# A nanobody against a dioxygenase ferredoxin

A tryptophan sits in a strand on the surface of our target, with acidic side chains and a phenylalanine sharing the same site. The target is the ferredoxin subunit of ethylbenzene dioxygenase from Gammaproteobacteria, and the binder is a nanobody of 120 residues. Every structure and every change in binding you will hear about comes from a computer's predictions, not from experiment.

The target sequence: MTTRVLLCQRDELTPGSLKKVPNAEVGDICVYNLEGQYYATADLCTHATASLAEGDLEDGLITCPVHWGQFDVRTGEAVTFPCEKHLRTYQIIVTDKEVFADVAKEAEEALAADLA

The starting nanobody: QVQLQESGGGLVQAGGSLRLSCAASGSTSSISNHGWYRQAPGKEREFVAGISRRGNKTYADSVKGRFTISRDNDTVYLQMNSLKPEDTAVYYCAAFRRRPNSYGIHTQYWGQGTQVTVSS

Here is the predicted structure of the unmutated complex.
């Protein structure tokens, strides 16, 4: 079981852009480049079946394309109506050429929930 | 802080048009996005149309092709054409703070709402 998910190459994701990264184990992940800093959240909006990667990213806020609610991508906090539940966030790991999400905690939680 | 004033609601026959306005006052330089929402009796408030600070426009599927959102300085408009009885609702203007307050309060501002009634 991997504890890291490759999100992108460092030169692939320019500042101000974002990308959806499919993942069967922990769910799809959205990676964001905010002025050279990388962040990652769950891609599925907590309010509705919508991909945040299809939304608008500005000033660290991602706007859901279905309900126009906003989350802070740095913390996962739901900040505007109708969003109430926070997004799951992932620790970022940057190497010389690659950007990863650390999913060890999330993978353990998913396994525990299946066994409960 | 930001105050929002809606206007332009009223009674109209099906197929008719209305133009809603939302004038913002106060600390308006802190606003990023604007949105229109609506709430019909017995239903949840729902998104209608939004315009980002950069001018990108988004519409709910139920109003695409009939409604147009626009912005001129601190005033946001919703042009509503080909109105249907199911468009009957209280329409609310919303404004979104450009950066979340560190205390988390007042990140989204609302107007008082304006009634739109579409008769058949």
């Amino acid at each position: 079981m991997t504890t890291r998910v490759l999100l992108c190459q460092r030169d692939e994701l320019t500042p101000g852009s974002l990308k959806k990264v499919p993942n069967a184990e922990v769910g799809d992940i959205c990676v964001y480049n905010l002025e050279g800093q990388y962040y990652a959240t769950a891609d599925l909006c907590t309010h509705a079946t919508a991909s945040l990667a299809e939304g608008d990213l500005e000033d660290g806020l991602i706007t859901c394309p279905v309900h126009w609610g906003q989350f802070d991508v740095r913390t996962g906090e739901a900040v505007t109506f109708p969003c109430e539940k926070h997004l799951r966030t992932y620790q970022i790991i940057v190497t010389d050429k690659e950007v990863f999400a650390d999913v060890a905690k999330e993978a353990e939680e998913a396994l525990a929930a299946d066994l409960a | 802080q930001v105050q929002l004033q809606e206007s332009g609601g009223g009674l109209v026959q099906a197929g008719g048009s209305l133009r809603l306005s939302c004038a913002a006052s106060g600390s308006t330089s802190s606003i990023s996005n604007h949105g229109w929402y609506r709430q019909a009796p017995g239903k949840e408030r729902e998104f209608v149309a939004g315009i980002s600070r950069r001018g990108n426009k988004t519409y709910a599927d139920s109003v695409k092709g009939r409604f147009t959102i626009s912005r001129d300085n601190d005033t946001v408009y919703l042009q509503m054409n080909s109105l249907k009885p199911e468009d009957t609702a209280v329409y609310y203007c919303a404004a979104f703070r450009r950066r979340p307050n560190s205390y988390g309060i007042h990140t989204q501002y609302w107007g008082q709402g304006t009634q739109v009634t579409v008769s058949s």

Numbering runs sequentially along each chain, without an antibody scheme. At the outset, the binder's Phe47, Thr58 and Phe96 rest on that tryptophan, Trp68. Its Tyr37, Arg45, Gln108 and Trp110 surround the target's Phe81, while its arginines pair with the target's Glu58 and Asp59. All replacements are in the nanobody, and each mutant is compared with the working design, the best so far.

## The faces around Trp68 and Phe81

We begin with p.Gly50Phe and p.Pro100Ile. Gly50, in CDR2, only grazes the target's Trp68, and Pro100, in CDR3, rests on its Leu61. The pair is predicted to impair binding. No reliable pose emerges; a ring may not fit where glycine was, or the loop may miss proline's rigidity.

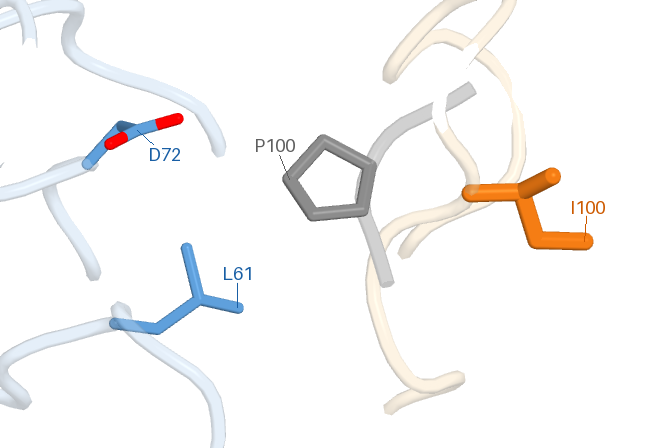
Here is p.Pro100Ile near Leu61 and Asp72, with the old side chain gray, the new one orange and target residues blue. Each close-up shows one of several predicted models, with close polar atoms joined by dashes; only those that persist from model to model count as bonds in the text.

Next come p.Arg53His and p.Gln108Asn. Arg53, in CDR2, forms a salt bridge with the target's Glu58; Gln108, in CDR3, lies against its Thr80 and Phe81 and hydrogen-bonds to the Phe81 backbone. This mutant is predicted to bind more weakly. Its placement is uncertain, but both new side chains are shorter and may fall short of their partners.

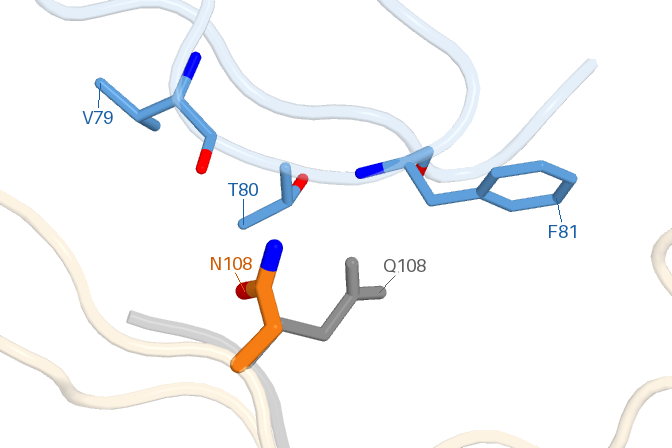
The p.Gln108Asn replacement, overlaid on the earlier pose, beside the target's Val79, Thr80 and Phe81.

Now take p.Asn56Leu with p.Phe96Arg. Asn56, in CDR2, brushes the target's Asp56, and Phe96, in CDR3, covers its Trp68, Gln70 and Thr80. Predicted binding hardly moves. Leu56 settles against Asp56, while Arg96 keeps the ring's partners and hydrogen-bonds to Thr80 and the backbones of Trp68 and Phe81. The binder's Pro100, Thr107 and Gln108 lose contacts, perhaps cancelling the gain.

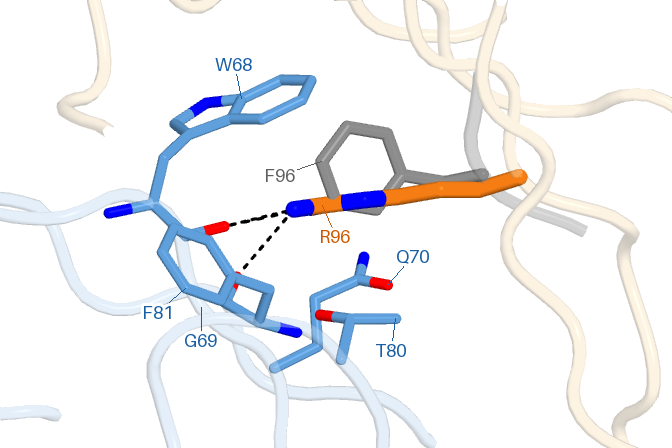
The p.Phe96Arg replacement among the target's Trp68, Gln70, Thr80 and Phe81.

With p.Thr58Asn and p.Phe96Glu we change two residues that lean on the target's Trp68, one from CDR2 and one from CDR3. The combination is computed to be unfavorable. There is no dependable pose, though a carboxylate is plausibly a poor cover for an indole ring on an already acidic surface.

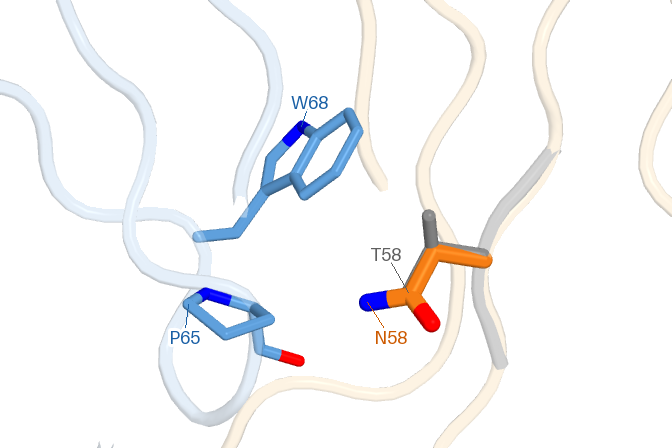
The p.Thr58Asn replacement, overlaid on the earlier pose, near the target's Pro65 and Trp68.

In another mutant, p.Thr58Ile alters that same neighbor of Trp68, and p.Arg98Lys alters the CDR3 partner of the target's Asp59. Together they are predicted to diminish binding. The complex cannot be placed with confidence; lysine keeps the charge, but might not reproduce arginine's salt-bridge geometry.

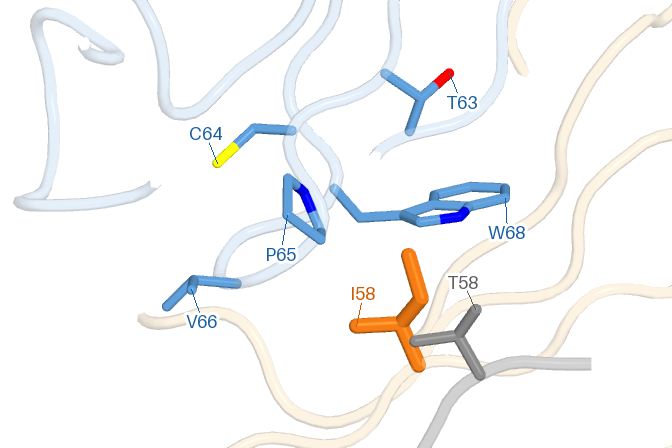
The p.Thr58Ile replacement near the target's Pro65, Val66 and Trp68.

Then p.Thr58Leu joins p.Gln108Ser, changing the contacts with the target's Trp68 and with its Thr80 and Phe81. This is predicted to weaken binding. Again the pose is unresolved. Both mutants that shorten Gln108 lose ground, hinting that its length matters, though neither isolates it.

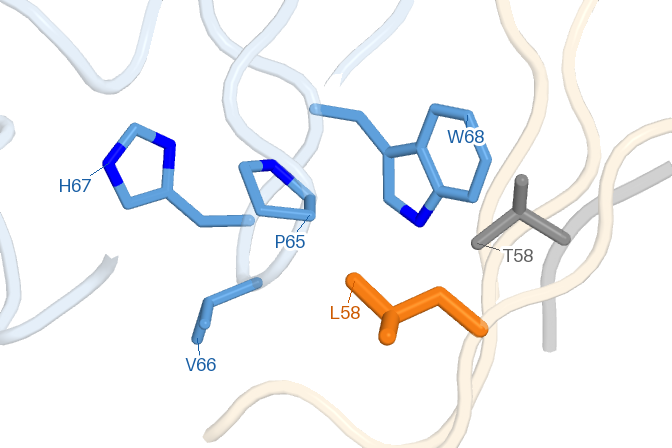
The p.Thr58Leu replacement near the target's Pro65, His67 and Trp68.

## The acidic patch and the CDR3 loop

Consider p.Asn33Arg alone. Asn33, in CDR1, makes only glancing contact with the target's Glu58, Thr63, Trp68 and Gln70. The replacement is predicted to improve binding, and it enters the working design. Arg33 lies against Trp68 and forms salt bridges with the target's Asp56 and Glu58, although the binder's Arg53 loses its own bridge. A long, positive side chain seems to serve both the ring and the acids.

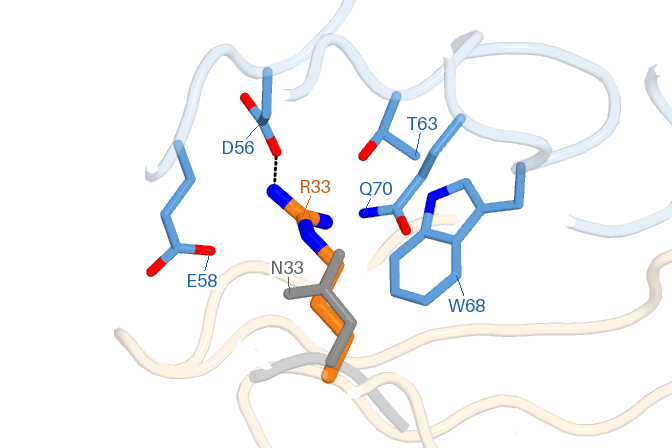
The p.Asn33Arg replacement with the target's Asp56, Glu58, Thr63 and Trp68.

In CDR3, we pair p.Phe96Trp with p.His106Ser. Phe96 covers the target's Trp68, Gln70 and Thr80, whereas His106 has no lasting partner. The mutant is predicted to bind more tightly, so both carry forward. Trp96 keeps those neighbors and Ser106 hydrogen-bonds to Gln70. The binder's Tyr37 also reaches the target's His67 backbone, and Tyr103 meets its Leu34 and Asp59, suggesting a closer overall fit.

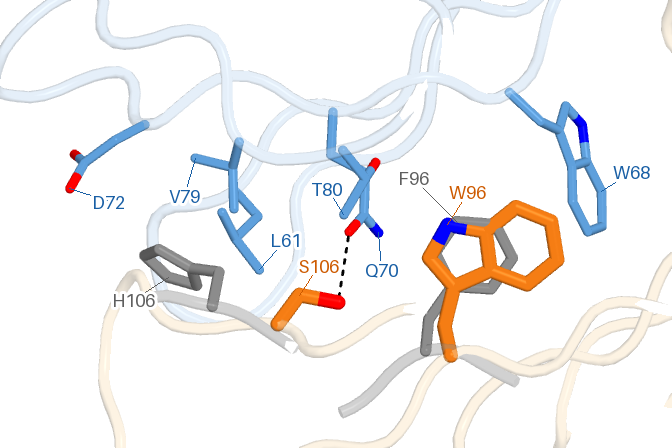
The p.Phe96Trp and p.His106Ser replacements near the target's Trp68, Gln70 and Thr80.

What about p.Ser52Leu and p.Gly104Asn? Ser52, in CDR2, skims the target's Trp68; Gly104, in CDR3, shares a backbone hydrogen bond with its Asp59. The change is predicted to impair binding. Leu52 does meet Trp68, but the backbone bond disappears and the binder's Tyr103 leaves the target's Leu34, Asp59 and Gly60. The loop has probably shifted.

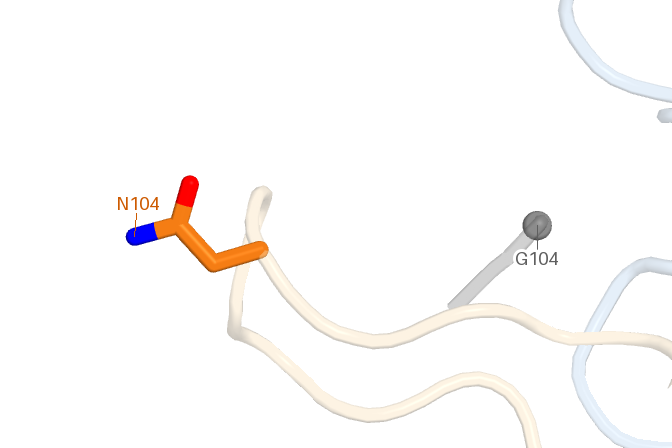
The p.Gly104Asn replacement, with the old binder overlaid on the new pose and no target residue near enough to draw.

The replacements p.Gly104His and p.Ser106Arg alter that backbone link and the hydrogen bond to the target's Gln70. Binding is predicted to stay about the same. Neither newcomer finds a steady partner, and the binder's Arg98 and Tyr103 shed contacts while its Thr107 gains the target's Val79. The contacts do not explain why this costs so little.

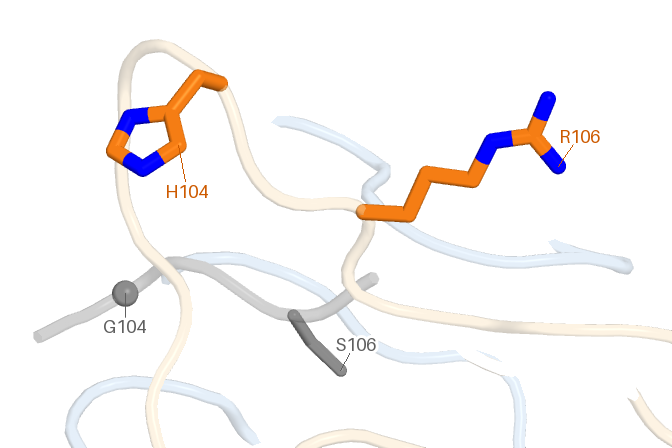
The p.Gly104His and p.Ser106Arg replacements, with the old binder overlaid on the new pose and no target residue in range.

With p.Ile51Val we trim a CDR2 residue that scarcely reaches the target's Trp68. The effect is computed to be neutral, and we keep isoleucine. Valine is equally peripheral, so the missing carbon presumably does little at the interface.

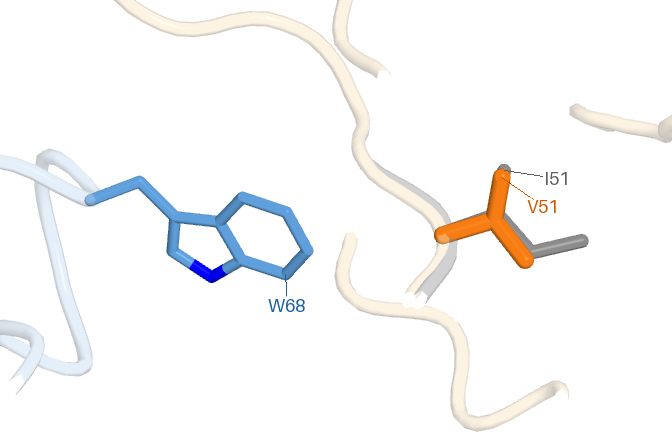
The p.Ile51Val replacement beside the target's Trp68.

## Charges and rings beside Asp56 and Asp59

Next are p.Arg33Glu and p.Gly50Thr. Arg33 bridges the target's Asp56 and Glu58 and lies on its Thr63 and Trp68; Gly50 grazes Trp68. The pair is predicted to weaken binding severely. No trustworthy pose remains. Glutamate facing two acids is the likely problem, although threonine may contribute.

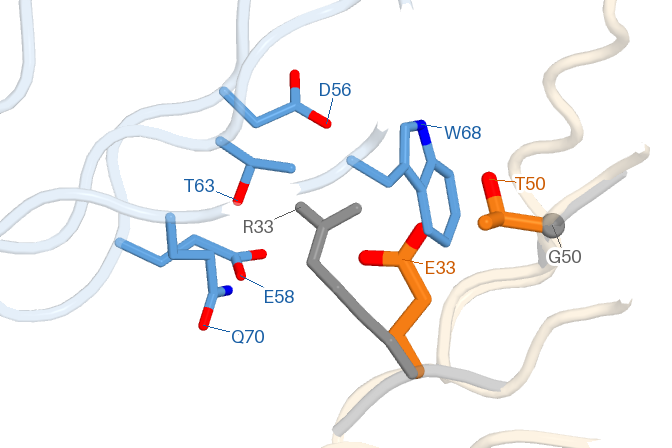
The p.Arg33Glu and p.Gly50Thr replacements, overlaid on the earlier pose, near the target's Asp56, Glu58 and Trp68.

The single replacement p.Arg33Tyr puts a neutral ring in place of those salt bridges. This mutant is predicted to bind far more weakly. It has no convincing pose either, and with nothing else changed, we can infer that bulk cannot substitute for arginine's charge and reach.

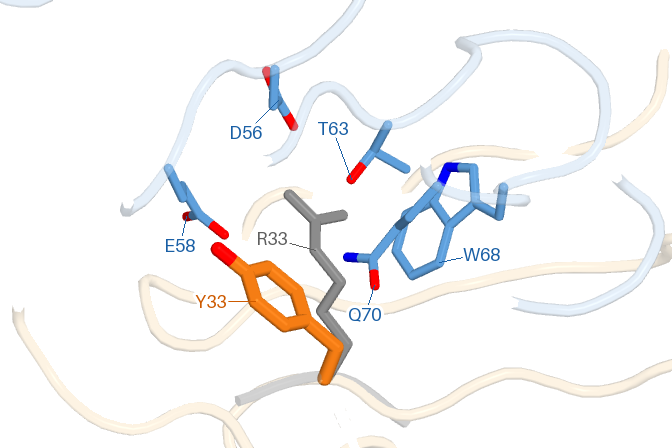
The p.Arg33Tyr replacement, overlaid on the earlier pose, near the target's Asp56, Glu58 and Trp68.

Back in CDR3, take p.Tyr103Pro with p.Ser106Val. Tyr103 lies against the target's Leu34, Asp59, Gly60 and Arg74, with a backbone hydrogen bond to Arg74; Ser106 bonds to its Gln70. These are predicted to diminish binding. Val106 nestles against the target's Leu61, Val79 and Thr80, but Pro103 has no steady partner and the binder's Gly104 lets go of Asp59. The new packing apparently cannot offset the combined losses.

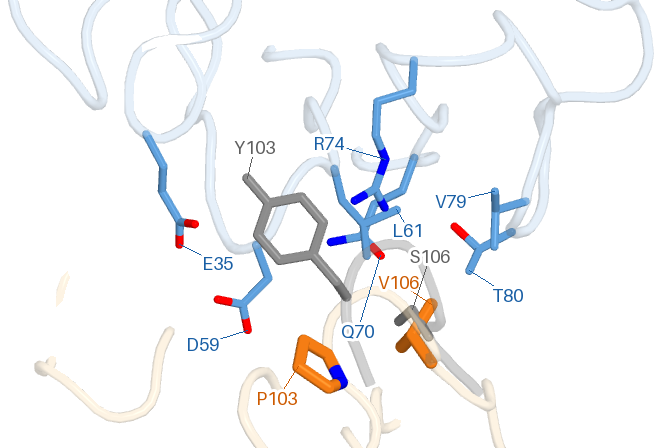
The p.Tyr103Pro and p.Ser106Val replacements near the target's Asp59, Leu61, Gln70 and Arg74.

We also have p.Tyr103Asp with p.Gly104Asp, replacing the same ring and the backbone partner of the target's Asp59. Predicted binding is essentially unchanged. Neither aspartate engages, and the binder's Arg98 and Gln108 lose some packing. The contacts leave this tolerance unexplained; perhaps the loop tip contributes little.

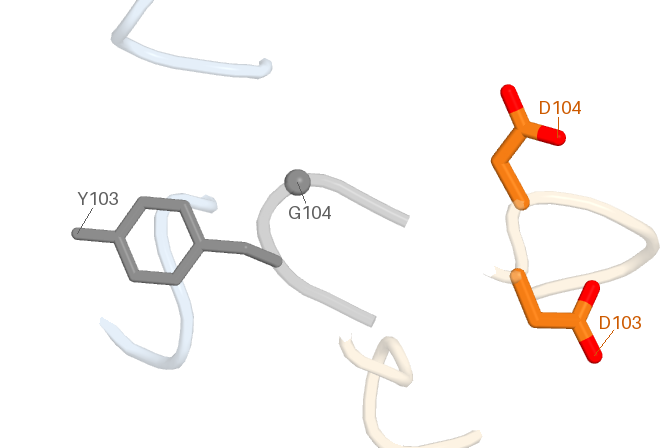
The p.Tyr103Asp and p.Gly104Asp replacements, with the old binder overlaid on the new pose and no target residue close by.

Now p.Ser52Lys accompanies p.Tyr103Pro. Ser52 skims the target's Trp68, and Tyr103 spreads across its Leu34, Asp59, Gly60 and Arg74. The pair is predicted to boost binding, and both join the working design. Lys52 forms salt bridges with the target's Asp56 and Glu58, while Pro103 only brushes Asp59 and Arg74. The added charge is a plausible cause, but lysine is never tested alone.

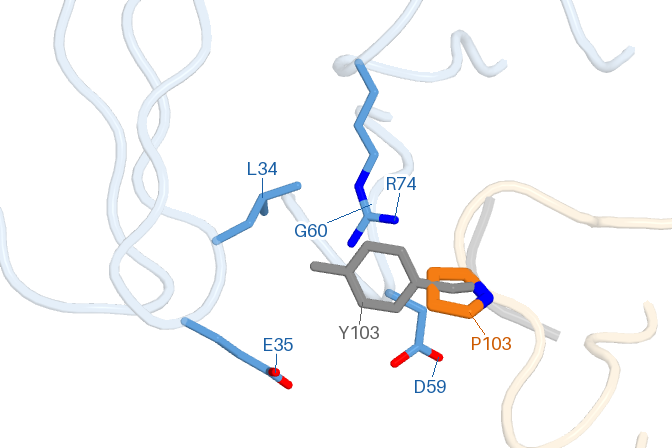
The p.Tyr103Pro replacement near the target's Leu34, Asp59, Gly60 and Arg74.

## The rim of Trp68 and Leu61

Here p.Gly50Val and p.Ile105Val change residues in faint contact with the target's Trp68 and Leu61, respectively, the latter from CDR3. They are computed to be strongly unfavorable. The pose becomes unreliable. Every mutant adding a side chain at binder position 50 fares worse, suggesting little room there, though each carries another replacement.

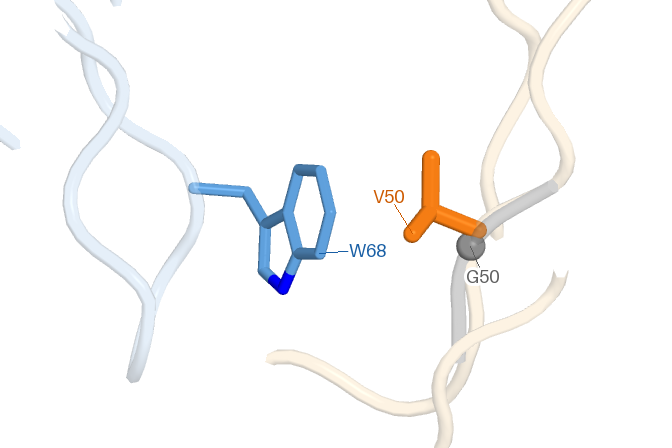
The p.Gly50Val replacement beside the target's Trp68.

Take p.His34Met with p.Trp96Arg. His34, in CDR1, just reaches the target's Trp68, and Trp96 covers its Trp68 and Thr80. The combination is predicted to impair binding greatly. The nanobody docks differently: Met34 has no steady partner, and Arg96 meets the target's Leu18, Asp56 and the backbones of Ala53 and Gly55. Arginine was tolerated here earlier, so the damage may depend on methionine or the intervening replacements.

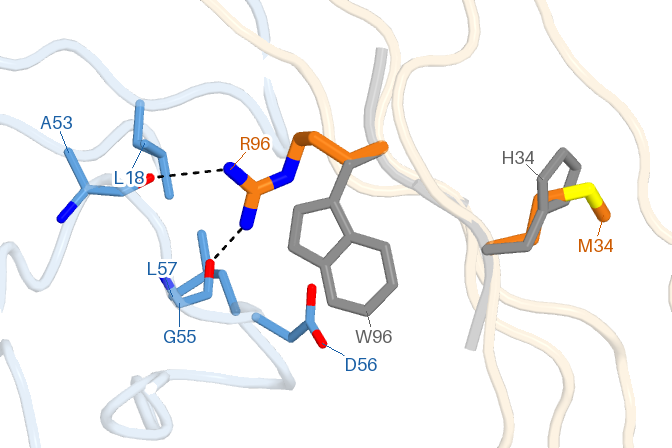
The p.Trp96Arg and p.His34Met replacements, with the old binder overlaid on the new pose, near the target's Leu18, Ala53, Gly55 and Asp56.

Then come p.Thr58Trp and p.Ile105Trp, where Thr58 rests on the target's Trp68 and Ile105 grazes its Leu61. This mutant is predicted to strengthen binding, and we keep both. Trp58 spans the target's Asp56 and Trp68, while Trp105 remains marginal. The binder's Arg33 gains a hydrogen bond to the target's Thr63, and Lys52 closes on Asp56. The broad ring at 58 may consolidate this patch, though the two effects cannot be separated.

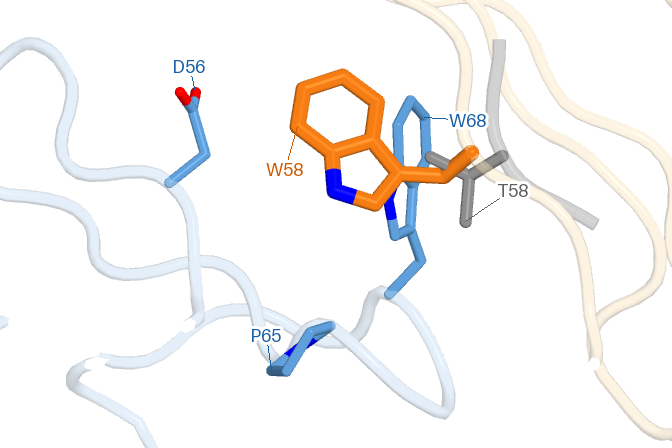
The p.Thr58Trp replacement with the target's Asp56, Pro65 and Trp68.

## What the site asks for

That mutant is our best overall, carrying p.Asn33Arg, p.Ser52Lys, p.Thr58Trp, p.Phe96Trp, p.Tyr103Pro, p.Ile105Trp and p.His106Ser. It is predicted to bind far more tightly than the starting nanobody, with moderate confidence in the modelled interface.

The final sequence: QVQLQESGGGLVQAGGSLRLSCAASGSTSSISRHGWYRQAPGKEREFVAGIKRRGNKWYADSVKGRFTISRDNDTVYLQMNSLKPEDTAVYYCAAWRRRPNSPGWSTQYWGQGTQVTVSS

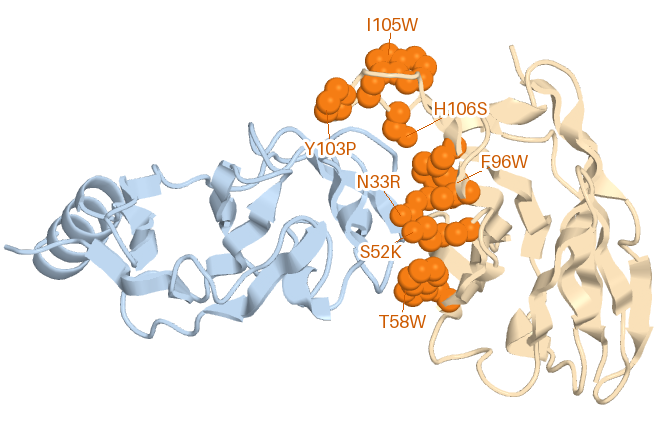
The whole final complex, with the target pale blue, the binder pale orange and side chains that differ from the start as orange spheres.

The predictions favor long, positive side chains facing the target's Asp56 and Glu58. Arg33 has the clearest support, with Lys52 beside it and Arg98 serving the target's Asp59. They also favor aromatic cover for the target's Trp68, from the binder's Phe47, Trp58 and Trp96. Around the target's Phe81, the favored design retains Tyr37, Arg45, Trp110 and the long, polar Gln108, and it offers the target's Gln70 a small hydrogen-bonding partner in Ser106. The loop tip at binder positions 103 and 104 appears more forgiving.

Above all, the predictions argue against giving up Arg33. More tentatively, because the evidence comes from paired replacements, they discourage a side chain at binder position 50, an acid at 96 and a shorter residue at 108.